# Fitting a nanobody to a gamma-glutamylcyclotransferase

The target is a gamma-glutamylcyclotransferase from Paludibaculum, possibly one domain of the full protein. All structures and outcomes described here are a structural model's predictions, plausible but untested by experiment.

Target sequence: MATFETEFLFVYGTLMSGVDNQWSLRLWRACGQPSEAKVPGRLYTLGGYPGMKDPLDGEAAWVHGQLAQLPDSPALLADLDAYEGDEFVRLRRTATLRDGRIVPVQVYMYQPEVDENQRIWSGRFTFAQ

Starting nanobody: QVQLVESGGGLVQAGGSLKVSCAASGRSISDNSLAWFRQAPGKEREFVSGIRSSGWTKYADSVKGRFTISRDNTKNTVSLQMDSLKPEDTAVYYCAAAKLGYGALFIEDDYDYWGQGTQVTVSS

Predicted structure:
Amino acid sequence: MATFETEFLFVYGTLMSGVDNQWSLRLWRACGQPSEAKVPGRLYTLGGYPGMKDPLDGEAAWVHGQLAQLPDSPALLADLDAYEGDEFVRLRRTATLRDGRIVPVQVYMYQPEVDENQRIWSGRFTFAQ
Amino acid sequence: QVQLVESGGGLVQAGGSLKVSCAASGRSISDNSLAWFRQAPGKEREFVSGIRSSGWTKYADSVKGRFTISRDNTKNTVSLQMDSLKPEDTAVYYCAAAKLGYGALFIEDDYDYWGQGTQVTVSS
């Protein structure tokens, strides 16, 4: 019986499928089809891209995005880390799929302080045209 | 369409300071990543400094601690304050803008709009 042992990257902004940039294209060529998912957290606008923070203790807040099934490619992750820079750190969290399954994921978490006026209450980032 | 025009270049003695600025026109660049690149005679163009729409900055190792990038979204400008200048900083300095407000900043091919450049010459 096959088991689900591969790692996922949860993406919620510039790396999502369909975003016009070379890193999203590279990611999705390597990872195949996206799956919709959500991760507990708070989402903020950073002037054209989003950043994710952990929810407050006990808070029911969700960030919506996509799961990319990561290939066995340490170079891809290293390149993505360089692309994101130290403004973000890649950490392990858990994601909930549409069917209710809970899977471990890696996610880029925003490091600098945020202003609550930047909060995206829907937890979904959409790009201006 | 965004047009970028650099200004503030000139001749300065080693150890001195100079500020170059880049004015954007056509539309607001508040949601764009912005950068300075430079090209010395006989060398390839190289990354100097960049700034995301969030204000996050990156510097080439050769200029870290001496140069400061800043943006003014009200004036639609990006500037580079250059302190402790060395003859090795002599180059044409180019302003660049990417369509998006993020990215690694140091990758030349990510930038969609370029200025014509401004000459900075640092004499001994």

Numbering runs sequentially along each chain, without an antibody numbering scheme.

The binder's CDR2 lies against two target loops, Leu46 to Tyr49 and Gly85 to Glu87. Its Arg52 forms a salt bridge with Glu87, Ser53 and Ser54 hydrogen-bond to the first loop, and Trp56 covers the second. From CDR1, Asp31 rests on the target's Gly47. CDR3 sets Tyr102 among the target's Thr14, Tyr49 and Tyr83, Ala104 against Tyr83, Ile107 against Trp23 and Asp110 beside Gln22.

Each candidate is compared with the parent sequence, the leading design at that point.

## 1. Position 102

What happens with phenylalanine in place of the binder's Tyr102? Predicted binding is stronger, and this candidate becomes the parent sequence.

Removing the hydroxyl costs a hydrogen bond to the target's Asn21. The ring, however, keeps its contacts with Thr14, Tyr49 and Tyr83 and adds Glu84 and Phe88, suggesting a closer fit in this partly aromatic pocket.

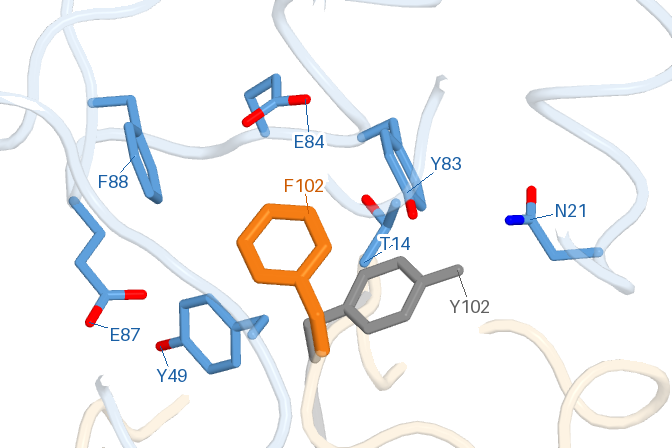
Phenylalanine in place of Tyr102 near the target's Tyr49, Tyr83 and Phe88, with the old side chain gray, the new one orange and target residues blue. Only one of the repeated predictions is pictured each time, with dashes for its possible hydrogen bonds; the text counts only contacts that most of the models share.

## 2. Positions 53 and 101

How does the binder fare with aspartate in place of Ser53 and isoleucine in place of Gly101? The predicted effect is strongly negative.

Ser53 hydrogen-bonds to the backbone of the target's Leu46 and Gly47, while Gly101 grazes Gly47 and Tyr49. The candidate cannot be placed reliably. Charge or bulk beside this loop could be responsible, but the two substitutions cannot be separated.

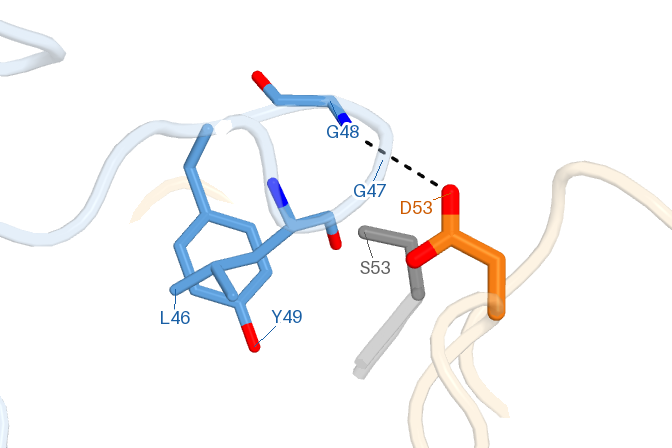
Aspartate in place of Ser53, with the target's Leu46 to Tyr49.

## 3. Position 30

What about histidine in place of the binder's Ser30? Predicted binding is essentially unchanged, and the parent sequence stays.

Both side chains only brush the target's Gly47, so this position probably lies too far out to matter much.

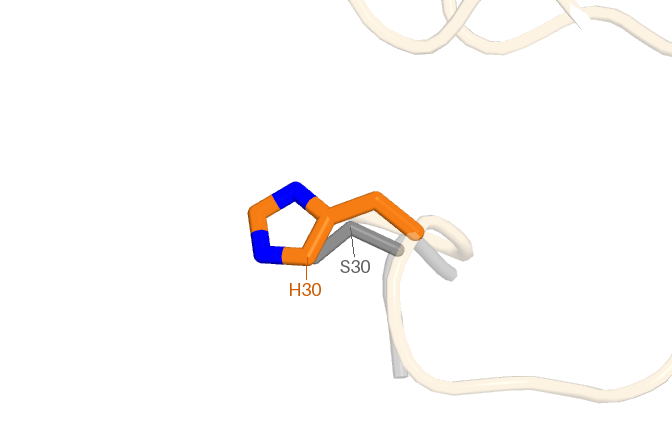
Histidine in place of Ser30, with no target residue near enough to draw.

## 4. Positions 54 and 100

What follows from tyrosine in place of Ser54 and histidine in place of Leu100? The candidate is expected to be a much weaker binder, and its position on the target is uncertain.

Ser54 pairs its backbone with the target's Leu46 and hydrogen-bonds to Tyr49 and Glu87, while Leu100 leans on Asn21 and Phe127. A ring may not fit the serine's niche, although the histidine could also contribute.

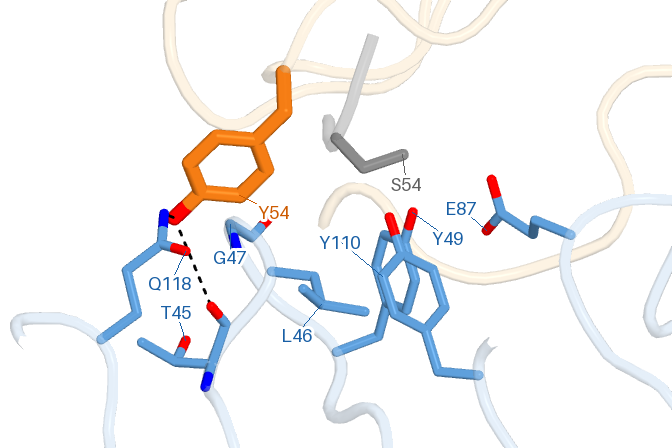
Tyrosine in place of Ser54, near the target's Leu46, Tyr49 and Glu87.

## 5. Position 52

What does histidine in place of the binder's Arg52 do? It is predicted to weaken binding greatly, leaving no trustworthy arrangement of the complex.

Arginine lies against the target's Tyr49, hydrogen-bonds to the backbone of Tyr83 and Glu84, and pairs with Glu87. Histidine, shorter and usually neutral, probably cannot span these partners.

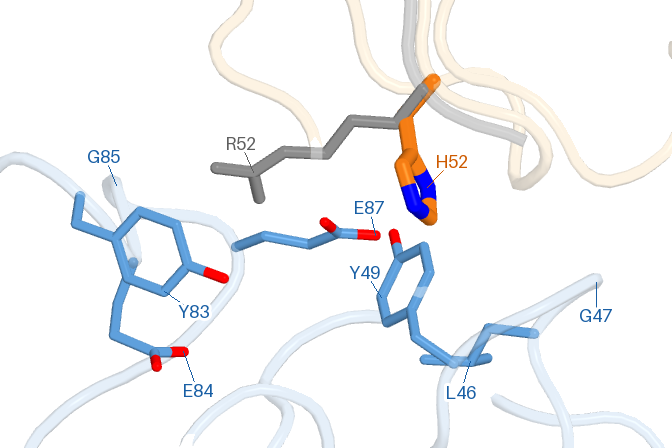
Histidine in place of Arg52, laid onto the earlier design's pose, near the target's Tyr49, Tyr83, Glu84 and Glu87.

## 6. Positions 100 and 107

Suppose CDR3 has aspartate in place of Leu100 and arginine in place of Ile107: what then? This candidate scores below the parent sequence.

Asp100 finds no lasting partner where leucine met the target's Asn21 and Phe127, and Arg107 only skims Trp23, against which isoleucine rested. Either loss of nonpolar contact could explain the decline.

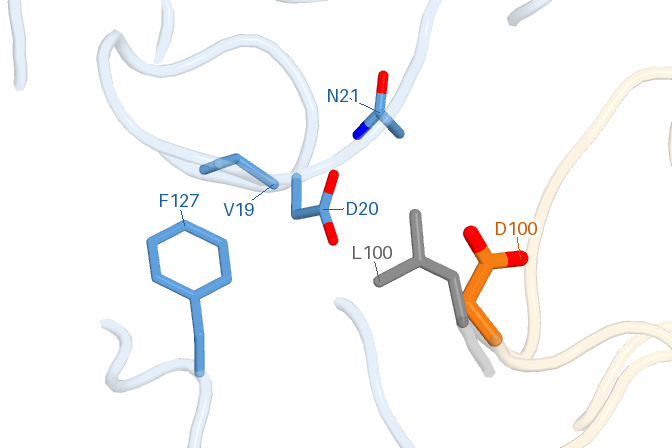
Aspartate in place of Leu100, near the target's Asp20, Asn21 and Phe127.

## 7. Positions 31 and 52

How do leucine in place of Asp31 and alanine in place of Arg52 combine? Predicted binding is weaker.

Leu31 keeps the contacts with the target's Gly47 and Gly48, but Ala52 hardly reaches Tyr49 or Glu87, making the lost arginine the likelier cause. The binder's Trp56 trades its hydrogen bond to Asp86 for packing against Asp86 and Pro112, and its Lys58 gains a salt bridge to Asp86, which may soften the loss.

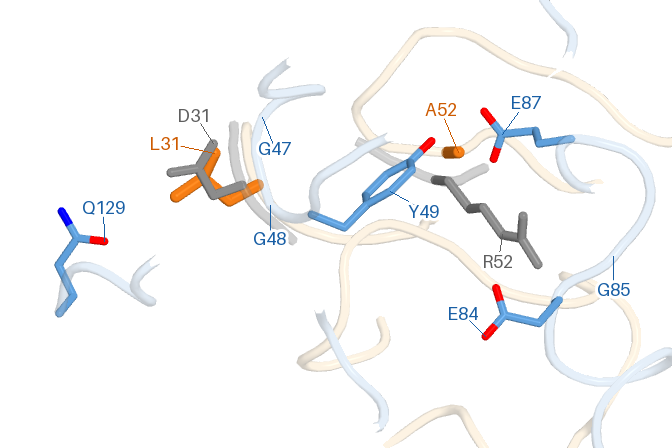
Alanine in place of Arg52 and leucine in place of Asp31, near the target's Gly47, Gly48, Tyr49 and Glu87.

## 8. Positions 31 and 107

And with leucine in place of Asp31 and leucine in place of Ile107? The predicted effect is about neutral, so neither is kept.

Leu31 still touches the target's Gly47, though no longer Gly48, and Leu107 preserves the contact with Trp23. Both positions appear tolerant, which strengthens the case against Ala52 in the previous candidate.

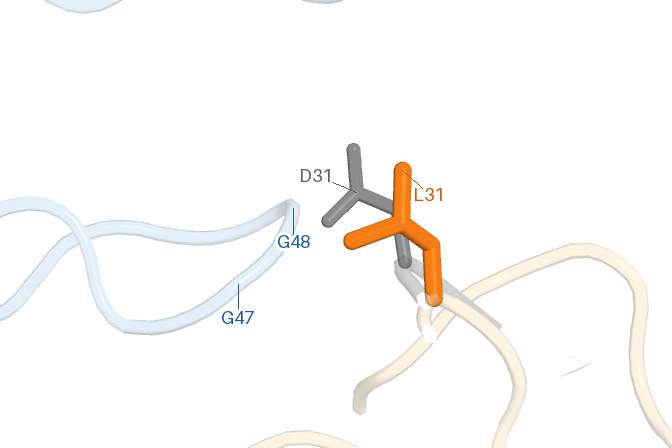
Leucine in place of Asp31, beside the target's Gly47 and Gly48.

## 9. Positions 53, 100 and 110

What comes of glutamine in place of Ser53, proline in place of Leu100 and alanine in place of Asp110? The candidate scores far below the parent sequence, with no dependable binding geometry.

Ser53's bonds to the target backbone, Leu100's contacts with Asn21 and Phe127, and Asp110's hydrogen bond to Gln22 are all at stake. Proline may also distort CDR3, but no single cause can be assigned.

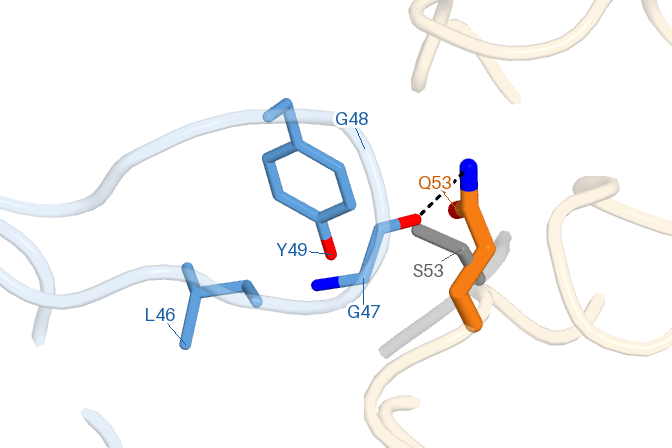
Glutamine in place of Ser53, with the target's Leu46 to Tyr49.

## 10. Positions 102, 107 and 110

What is the effect of glutamine in place of Phe102, valine in place of Ile107 and glutamate in place of Asp110? Together they are predicted to strengthen binding, and all three enter the parent sequence.

Gln102 gives up the ring's contact with the target's Phe88 but stays against Tyr49 and Tyr83 and hydrogen-bonds to Thr14, Tyr83 and Glu84. Its amide seems to satisfy polar groups that phenylalanine could only touch. Val107 remains against Trp23, and Glu110 bonds to Trp23 where aspartate bonded to Gln22. This candidate alone cannot apportion the gain.

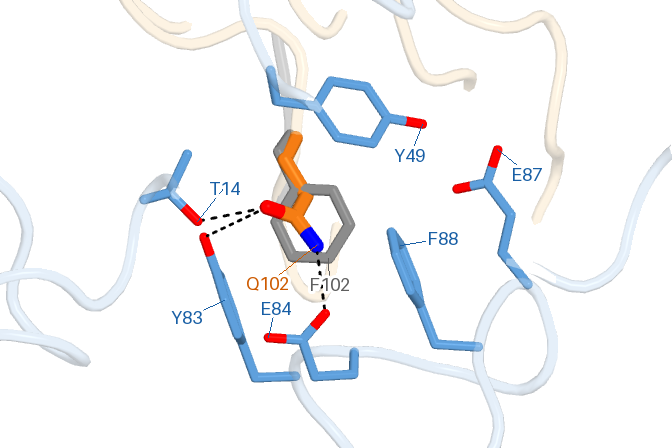
Glutamine in place of Phe102, among the target's Thr14, Tyr49, Tyr83 and Glu84.

## 11. Position 101

How does methionine in place of the binder's Gly101 fare? The predicted effect is negative.

Methionine presses against the target's Gly48, which glycine only grazed. Despite new contacts from Ser54 and Gln102, the binder's Asp31 leaves Gly47 and its Ser53 loses the bond to Leu46. The added bulk apparently unsettles the neighbouring loops.

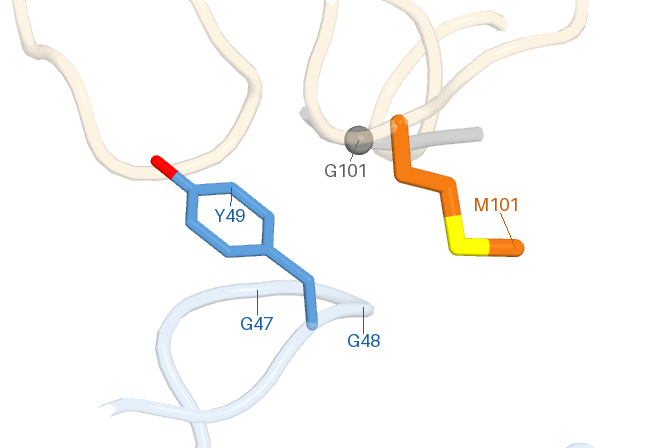
Methionine in place of Gly101, beside the target's Gly47, Gly48 and Tyr49.

## 12. Positions 54, 100 and 104

What about isoleucine in place of Ser54, tryptophan in place of Leu100 and leucine in place of Ala104? Predicted binding is far weaker, and the model cannot settle on a placement.

Isoleucine lacks serine's hydroxyl for bonding to the target's Tyr49 and Glu87. The other substitutions add bulk where Leu100 met Asn21 and Phe127 and Ala104 met Tyr83. Crowding is plausible, but its source is unresolved.

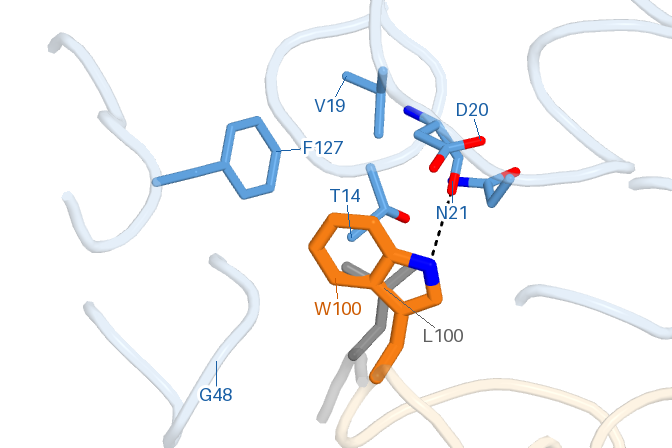
Tryptophan in place of Leu100, near the target's Thr14, Asn21 and Phe127.

## 13. Positions 31 and 100

What happens with tyrosine in place of Asp31 and asparagine in place of Leu100? This candidate is expected to be a stronger binder and takes over as the parent sequence.

Tyr31 lies on the target's Gly47 and Gly48, whose exposed backbone may suit a flat ring. Asn100 exchanges the Asn21 and Phe127 contacts for a hydrogen bond to Tyr83. The binder's Gln102 gains a backbone bond to Tyr83, and its Ser53 shifts from Gly47 to Gly48. Either substitution, or both, may supply the gain.

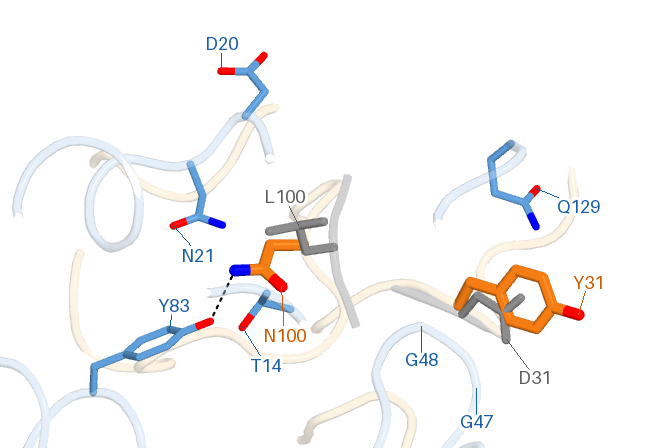
Asparagine in place of Leu100 and tyrosine in place of Asp31, near the target's Asn21, Gly47, Gly48 and Tyr83.

## 14. Positions 31, 52 and 103

How do glutamate in place of Tyr31, valine in place of Arg52 and arginine in place of Gly103 work together? They are predicted to weaken binding sharply.

Glu31 stays on the target's Gly47 and Gly48. Arg103 reaches far beyond glycine's faint contact with Tyr83, bonding to Thr14 and forming a salt bridge with Glu84. Val52, however, retains only Tyr49, and the binder's Ser54 loses its backbone pairing with Leu46. The new arginine apparently cannot make up for a loosened CDR2.

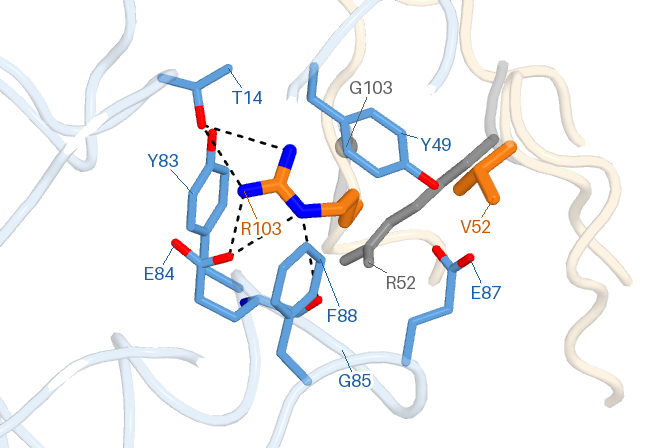
Arginine in place of Gly103 and valine in place of Arg52, near the target's Tyr49, Tyr83, Glu84 and Glu87.

## 15. Positions 52, 56 and 107

What results from phenylalanine in place of Arg52, arginine in place of Trp56 and serine in place of Val107? The candidate scores far below the parent sequence and has no reliable fit to the target.

It gives up Arg52's polar network, Trp56's ring over the target's Gly85 and Glu87, and Val107's nonpolar surface against Trp23. Losing Arg52 might suffice, but the others may add to the damage.

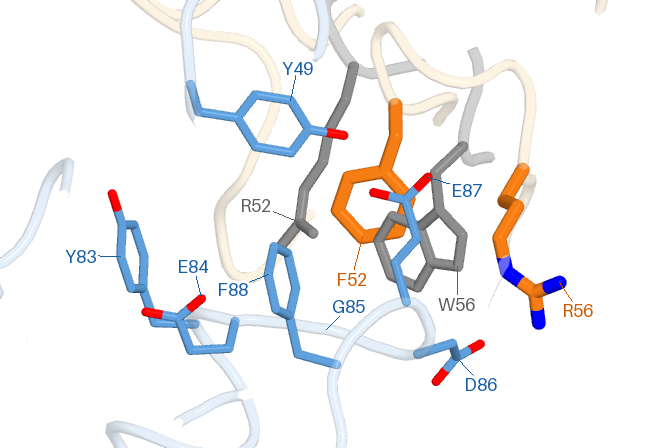
Phenylalanine in place of Arg52 and arginine in place of Trp56, near the target's Tyr49 and Gly85 to Glu87.

## 16. Position 102

What does phenylalanine in place of the binder's Gln102 do in this background? The predicted effect is strongly negative, so glutamine stays.

The ring regains the target's Phe88 but loses the hydrogen bonds to Thr14, Tyr83 and Glu84. The binder's Asn100 also loses its bond to Tyr83, and its Tyr31 leaves Gly48. Although phenylalanine earlier scored above tyrosine, this isolated substitution suggests that glutamine's polar network is worth more here than aromatic contact.

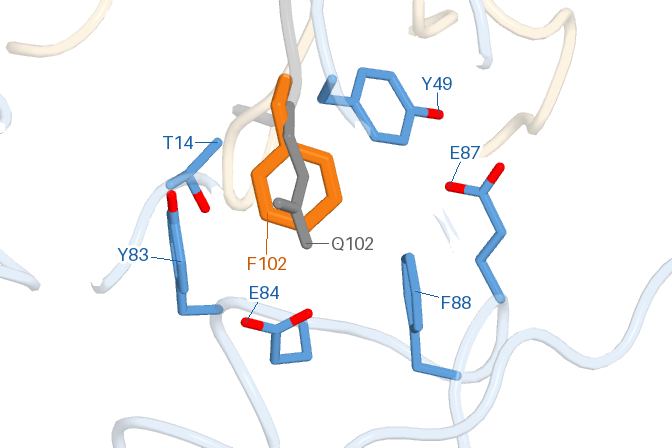
Phenylalanine in place of Gln102, among the target's Thr14, Tyr83, Glu84 and Phe88.

## The resulting design

Candidate 13 is the best overall, differing from the start by Tyr31, Asn100, Gln102, Val107 and Glu110. Its predicted binding is far stronger than the starting design's, and its interface is modelled with confidence.

Final sequence: QVQLVESGGGLVQAGGSLKVSCAASGRSISYNSLAWFRQAPGKEREFVSGIRSSGWTKYADSVKGRFTISRDNTKNTVSLQMDSLKPEDTAVYYCAAAKNGQGALFVEDEYDYWGQGTQVTVSS

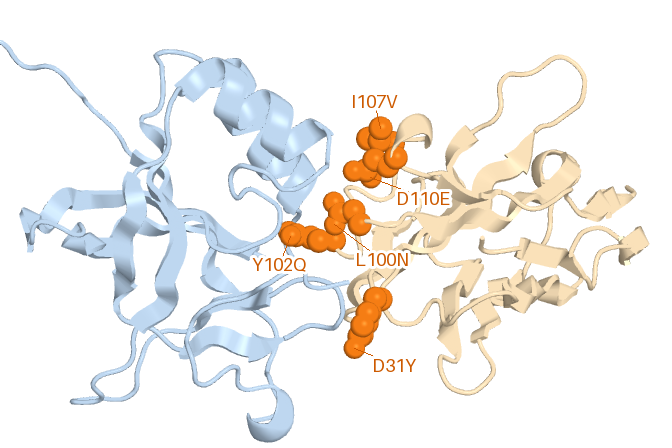
The whole final complex, with the target pale blue, the binder pale orange and side chains that differ from the start as orange spheres.

What does this target want from a binder? In CDR2, the predictions favor the reach and positive charge of Arg52 toward the target's Glu87, small hydroxyl side chains at 53 and 54 beside the Leu46 to Tyr49 loop, and Trp56 over Gly85 to Glu87. The evidence is firmest for Arg52, since the others change only in combination.

In CDR3, they favor neutral amides, with Gln102 bonding to the target's Thr14, Tyr83 and Glu84, and Asn100 to Tyr83. The target's Trp23 takes modest nonpolar side chains at binder positions 104 and 107 and a hydrogen bond from Glu110, while the binder's Asp109 bonds to Gln22. CDR1 appears more forgiving, with tyrosine at 31 retained alongside Asn100.

The predictions argue against replacing Arg52, adding bulk at 101 or returning phenylalanine to 102 in this background. Less certainly, they also disfavor larger side chains at 53 and 54 and polar ones at 107.